The target is a pyridoxamine 5'-phosphate oxidase family protein from Actinomycetota.

Target sequence: MPQAELHSRFARARVARLATVGADGLPHLVPVVFAMAGGAIYTAVDDKPKSTPRLRRLDNITATGRVSLLVDEYAEDWSQLWWIRVDGAARVLDDAAQSRIGIDALVRKYVQYTASPPGGPVVAIDPDRWAAWSALDT

Starting minibinder sequence: QPLTPEEEADRRARVKRYAEAFEALRRRKPGISERARKVFDSILQDALNAESYAEFEYIMDNAQRLLEHQ

The predicted pose of the binder on its target:
Amino acid sequence: MPQAELHSRFARARVARLATVGADGLPHLVPVVFAMAGGAIYTAVDDKPKSTPRLRRLDNITATGRVSLLVDEYAEDWSQLWWIRVDGAARVLDDAAQSRIGIDALVRKYVQYTASPPGGPVVAIDPDRWAAWSALDT
Amino acid sequence: QPLTPEEEADRRARVKRYAEAFEALRRRKPGISERARKVFDSILQDALNAESYAEFEYIMDNAQRLLEHQ
Repeated sequence: MPQAELHSRFARARVARLATVGADGLPHLVPVVFAMAGGAIYTAVDDKPKSTPRLRRLDNITATGRVSLLVDEYAEDWSQLWWIRVDGAARVLDDAAQSRIGIDALVRKYVQYTASPPGGPVVAIDPDRWAAWSALDT
Repeated sequence: QPLTPEEEADRRARVKRYAEAFEALRRRKPGISERARKVFDSILQDALNAESYAEFEYIMDNAQRLLEHQ
């Protein structure tokens, strides 16, 4: 799969699986919606954590700064199966200008965020490795 | 991969058609928020600046979803 097609297919995906790891070495995996802008990937927490317990993924990102995102598509015709993984450095944004970039990308991609922008922290992910597999290419 | 002349003409026509459709919708549904209007306009601006027809199509999918959501 050409590199440009790989990035485009990842960007079109609606849900990714976000993998994080904390200082304790334990894996954590959750589904996220996300958007790409300027070569970075953004995902957000819907509400700001005030009286709510902090999210494990935010604690993990603060502790280790490493994430993976996986997108895939299941079909009963297994010749159509594929997945794309992005590995990268992640940070929880505390800068308003950087957070705005992520929010703007998310509200353009998800109508639910257009209607009600996410109020919680924004995570920025800078990809440093891409891996992919496709049944048609094997 | 740059757009062909045919793809460029299609881009201009579709962006115009979507802009007109959204304005018509706003007249029928006065409850559509200013945020939704600004986001729709920004999507169409991004579509005009897309560097490939594939990127243009992806951006127009977002425009279509927002239009249908209203």

All structures and changes in binding described here are computed predictions, not measurements.

Does V39A help or hurt? Neither, by prediction, so the starting design stays. Val39, on the binder's second helix, rests against the target's Val107, Arg108 and Thr114, whereas the smaller alanine only grazes the first two. Elsewhere, binder Arg35 gains packing on target Val107 and Thr114 but loses its hydrogen bond to the Ala115 backbone. Binder Tyr58 gains a hydrogen bond to the target's Ala11 backbone, and binder Leu66 leaves target Thr114. These gains and losses may simply cancel.

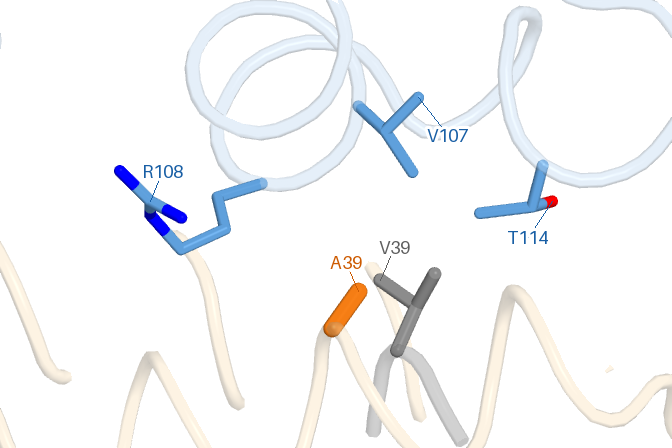
V39A is shown with the old side chain in gray, the new one in orange, and target Val107, Arg108 and Thr114 in blue. Only one of the repeated predictions is pictured each time, with dashes for its possible hydrogen bonds; a bond that most other predictions lack is treated as absent in the text.

Is the E57K mutant a gain or a loss for binding, in your view? A large predicted loss, and it is dropped. Glu57, on the binder's third helix, has no lasting contact with the target, yet with lysine there the binder cannot be placed reliably. Direct contacts do not explain this, though a new positive charge may be unwelcome near the target's Arg12.

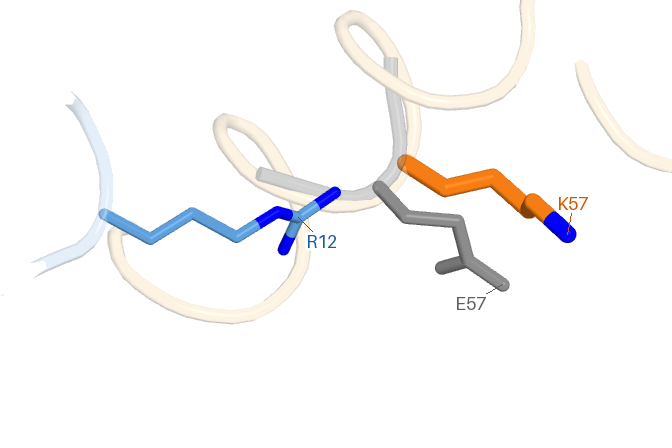
E57K is laid onto the earlier design's pose, with target Arg12.

What effect do you predict for I43V on complex formation? Complex formation is predicted to be disfavoured, so isoleucine stays. Binder Ile43 lies on the second helix against target Arg108, and the valine mutant has no dependable binding position. Valine is one carbon shorter, which suggests that the extra reach matters for covering the arginine's hydrocarbon stem.

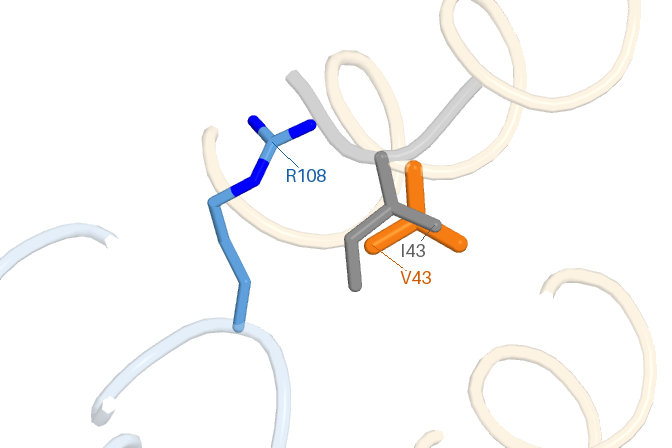
I43V is shown beside target Arg108.

Does V39D help or hurt? It is predicted to hurt badly and is set aside. Where binder Val39 offers a nonpolar surface to target Val107, Arg108 and Thr114, aspartate leaves the modelled complex uncertain. An acid might seem a natural partner for Arg108, but stripping water from a charge in this tight spot probably costs more than any attraction returns.

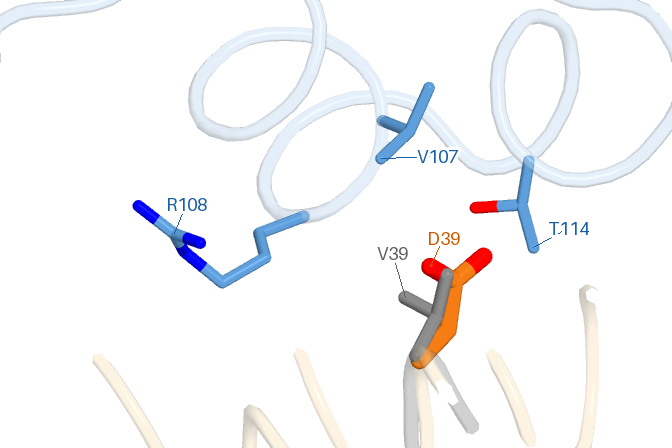
V39D is laid onto the earlier design's pose, with target Val107, Arg108 and Thr114.

Would you call R35E a gain or a loss for binding? A loss, as computed, so the starting design remains the best design so far. From the binder's second helix, Arg35 hydrogen-bonds to the backbone of target Thr114 and Ala115 and leans on Pro117. No clear arrangement emerges with glutamate, plausibly because it is shorter and cannot donate hydrogen bonds to backbone carbonyls.

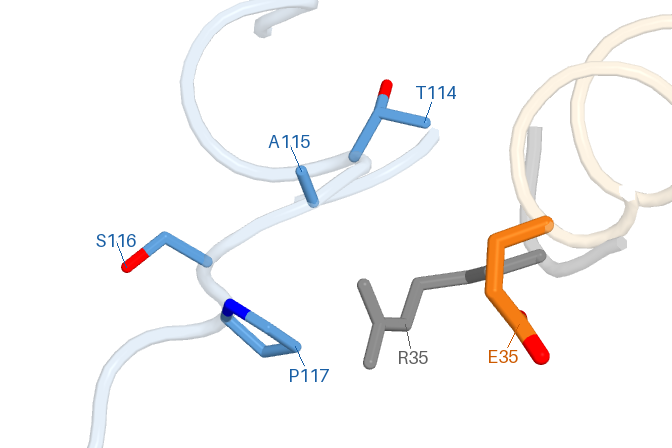
R35E is shown with target Thr114, Ala115, Ser116 and Pro117.

How do you expect Y58N to affect complex formation? Complex formation is predicted to be favoured, and this mutant becomes the best design so far. Tyr58, on the binder's third helix, lies against target Ala11 and Arg12. Asparagine keeps the Arg12 contact and hydrogen-bonds to the backbone of target Ser8, so a compact amide seems to suit this spot. Binder Asp46 also gains packing on target Arg108, as does binder Asn62 on target Lys109, although binder Arg35 loses its hydrogen bond to target Thr114.

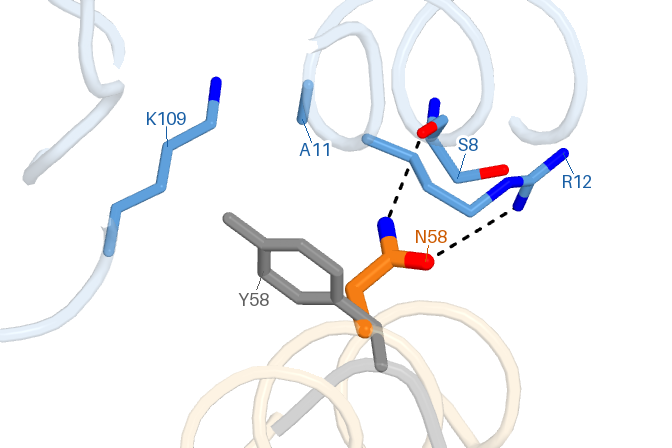
Y58N is shown with target Ser8, Ala11, Arg12 and Lys109.

Does N58H help or hurt? It hurts greatly in the prediction, and the binder keeps Asn58. Histidine still touches target Arg12, but the hydrogen bond to the Ser8 backbone is gone. Since both tyrosine and histidine do less well than asparagine, the position probably rewards a particular size and hydrogen-bond geometry that neither ring supplies.

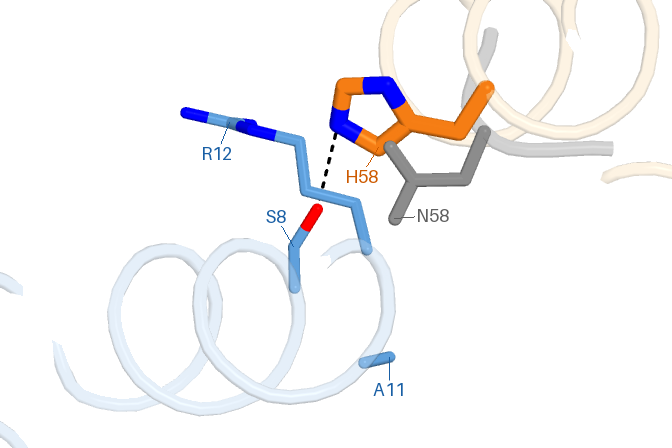
N58H is shown with target Ser8, Ala11 and Arg12.

Is R65W a gain or a loss for binding? A heavy predicted loss, so arginine stays. Arg65, on the binder's third helix, lies against target Arg14, bringing two positive charges close together. Tryptophan removes that apparent conflict, yet the mutant finds no convincing fit. Arginines can stack despite their charges, and a bulky, rigid ring may be unable to take up the same position.

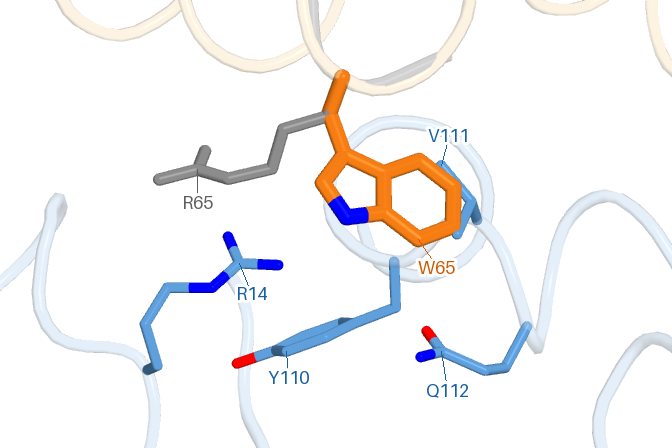
R65W is laid onto the earlier design's pose, with target Arg14, Tyr110, Val111 and Gln112.

What do you predict S42G+I59H does to complex formation? It is predicted to favour the complex, and both swaps join Y58N in the best design so far. Binder position 42, on the second helix, only brushes target Arg108 as either serine or glycine. Position 59, on the third helix, has no persistent target contact before or after. The contacts leave the gain unexplained, and neither swap can be credited alone.

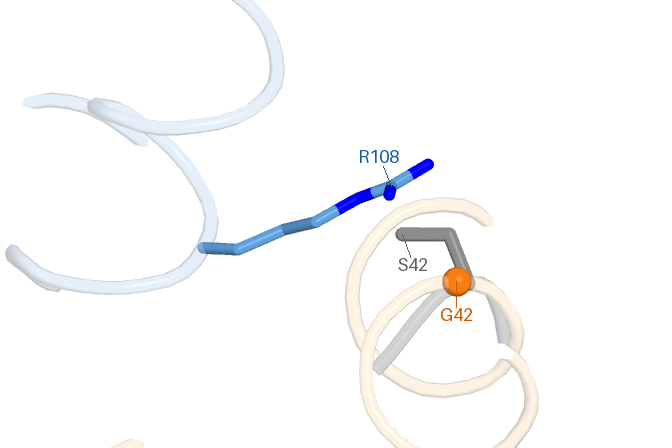
S42G is shown beside target Arg108.

Does N49Q help or hurt? Neither: predicted binding is about the same, and the swap is not kept. Asn49 sits on the binder's second helix without engaging the target, and glutamine does likewise. Lengthening an amide side chain away from the interface presumably changes little that the target can sense.

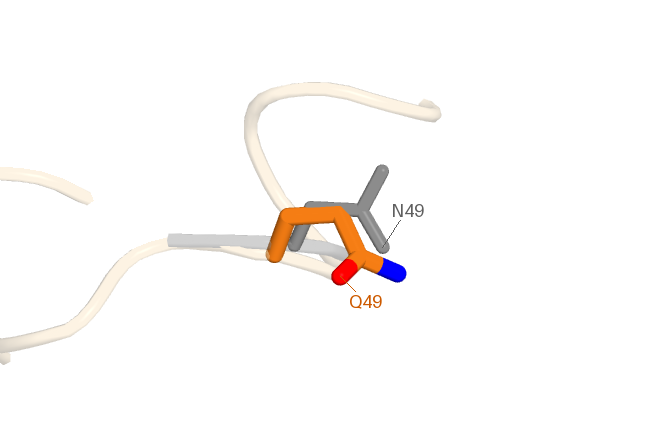
N49Q is shown with no target residue near enough to draw.

Do you see K38R as a gain or a loss for binding? Seemingly a wash, going by the prediction, so the binder retains Lys38. Neither side chain at this second-helix position holds a contact with the target. The swap also preserves a long, flexible, positively charged side chain, which fits the lack of effect.

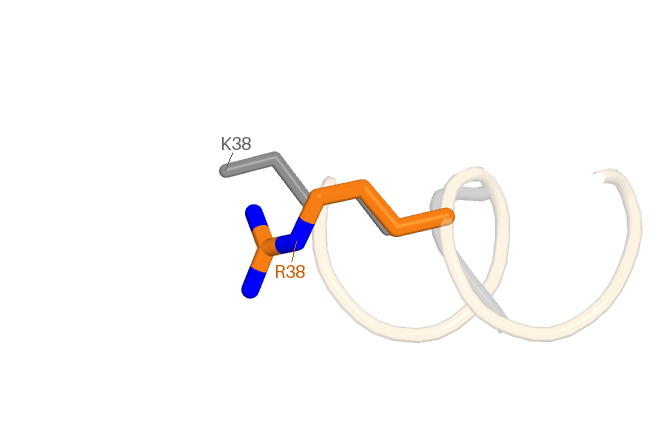
K38R is shown with no target residue close enough to appear.

What effect do you predict for V39A on complex formation, now that the binder carries S42G+Y58N+I59H? This time the complex is predicted to be favoured, and Ala39 enters the best design so far. As before, alanine gives up valine's packing on target Val107, Arg108 and Thr114 for a light touch on the first two. Binder Arg35 again settles against target Val107 and Thr114, and binder Leu66 again loses Thr114.

Now, however, binder Ala36 also meets target Thr114. The smaller side chain may let the second helix sit closer in this version of the binder. A swap that is neutral in one sequence can behave differently once other positions have changed.

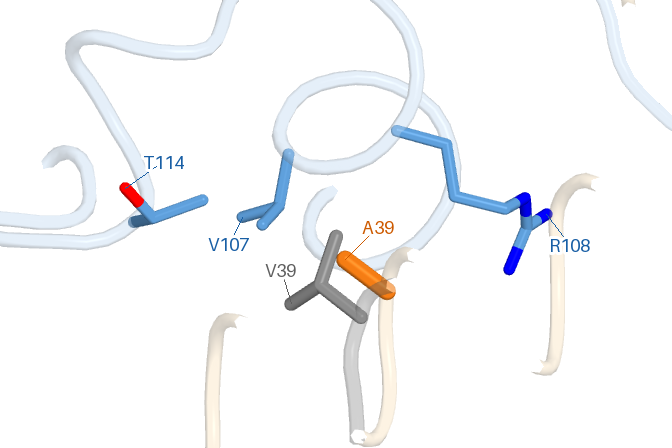
V39A is shown with target Val107, Arg108 and Thr114.

Does H69Y help or hurt? Neither, as modelled, and histidine stays. His69, near the end of the binder's third helix, rests on target Val111, and tyrosine makes the same contact. Either ring seems able to cover this small nonpolar side chain, with no evident benefit from the larger one.

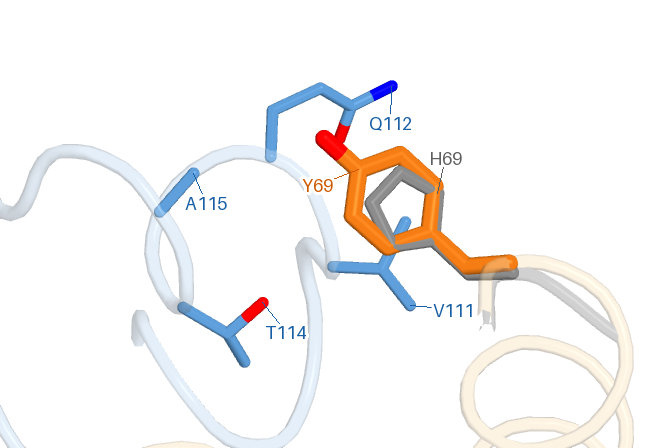
H69Y is shown with target Val111, Gln112, Thr114 and Ala115.

Would you judge Q70T a gain or a loss for binding? A predicted loss, so it is not carried forward. Gln70, the binder's last residue, lies just beyond the third helix and skims target Thr114, while threonine skims target Val111 instead. Such faint contacts do not account for the decline.

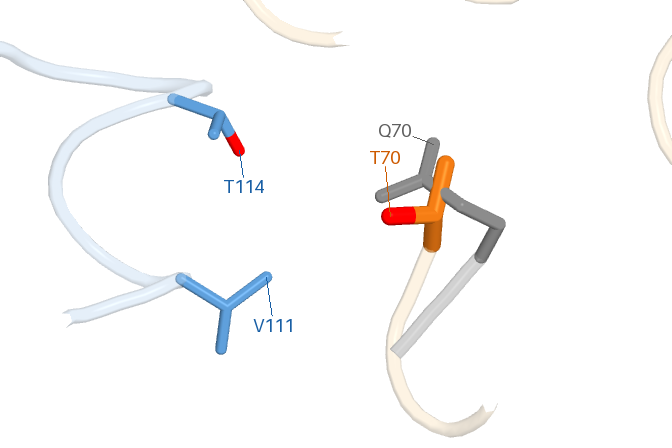
Q70T is shown with target Val111 and Thr114.

How do you expect A39W to affect complex formation? Complex formation is predicted to be strongly disfavoured, and alanine stays. Binder Ala39 makes only glancing contact with target Val107 and Arg108, which could look like room to fill. With tryptophan, however, there is no well-defined complex. The large ring probably holds the second helix away from the target and disrupts the neighbouring contacts.

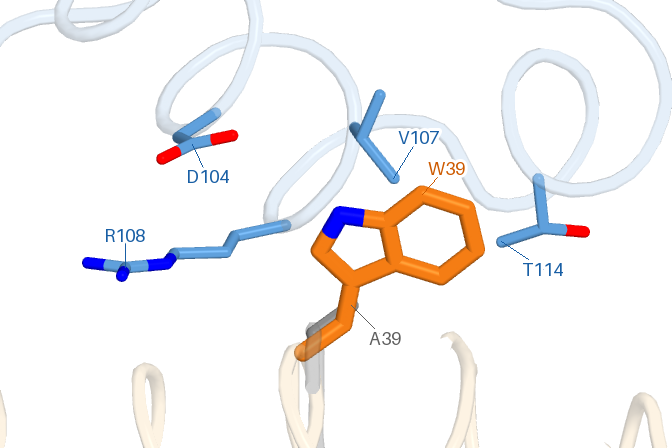
A39W is shown with target Asp104, Val107, Arg108 and Thr114.

Does D46F+Q70N help or hurt? The pair is predicted to hurt severely, and neither swap is kept. Beforehand, Asp46 on the binder's second helix forms a salt bridge with target Arg108, and binder Gln70 just reaches target Thr114. Afterwards, the binder's placement is uncertain. Losing the salt bridge is a plausible cause, but the swaps are not tested separately, and Q70T shows that the last residue can matter too.

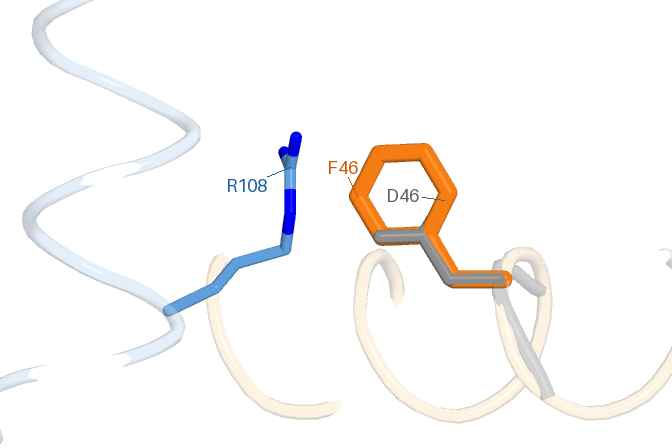
D46F is laid onto the earlier design's pose, with target Arg108.

Is N62F a gain or a loss for binding, in your view? A large computed loss, which leaves the best design so far unchanged. Asn62, on the binder's third helix, lightly touches target Arg14, Arg108 and Lys109, whereas the phenylalanine mutant yields no trustworthy bound structure. A small polar side chain probably fits among these charged residues more easily than a bulky hydrophobic ring.

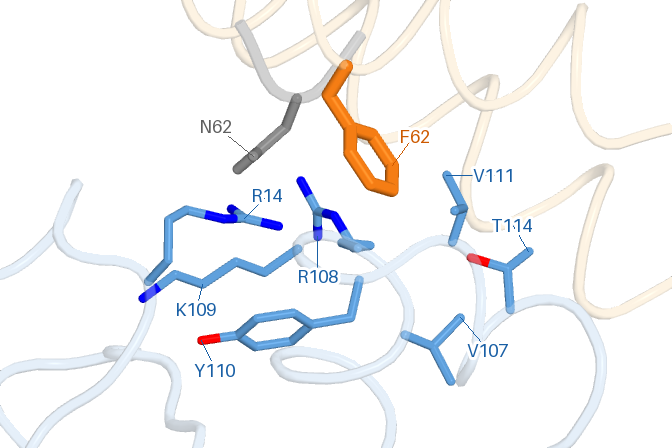
N62F is shown with nearby target residues, including Arg14, Arg108 and Lys109.

The best design overall carries V39A+S42G+Y58N+I59H. It is predicted to bind far better than the starting design, and its interface is modelled with confidence.

Final sequence: QPLTPEEEADRRARVKRYAEAFEALRRRKPGISERARKAFDGILQDALNAESYAEFENHMDNAQRLLEHQ

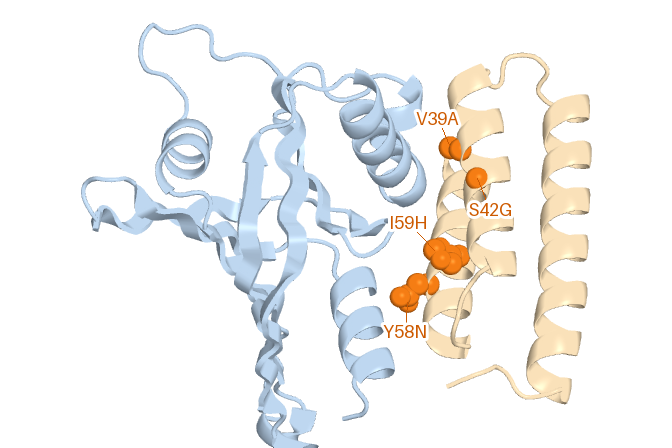
The whole final complex is shown with the target in pale blue, the binder in pale orange, and the side chains changed by V39A+S42G+Y58N+I59H as orange spheres.

The predictions favour a binder that meets this target with two helices. On the second helix, they favour a long hydrogen-bond donor, Arg35, which reaches the target's Thr114 backbone and lies against Val107 and Pro117. Small residues follow, with binder Ala36 against target Thr114 and Ala39 preferred once the other retained swaps are present. The target's Arg108 is served by both a nonpolar partner, Ile43, and an acidic one, Asp46.

On the binder's third helix, they favour the compact amide of Asn58 for target Ser8 and Arg12, a small polar residue at 62, and Arg65 against target Arg14. Binder Leu66 and a ring at 69, either histidine or tyrosine, cover target Val111. Binder Gly42 and His59 are favoured as a pair, for reasons the contacts do not reveal.

The predictions argue against bulky rings at binder positions 39, 58, 62 and 65, acids at 35 and 39, a shorter side chain at 43, lysine at 57 and threonine at 70. They also counsel caution with obvious repairs: on this target, a light contact need not mean spare room, and neighbouring like charges need not be a flaw.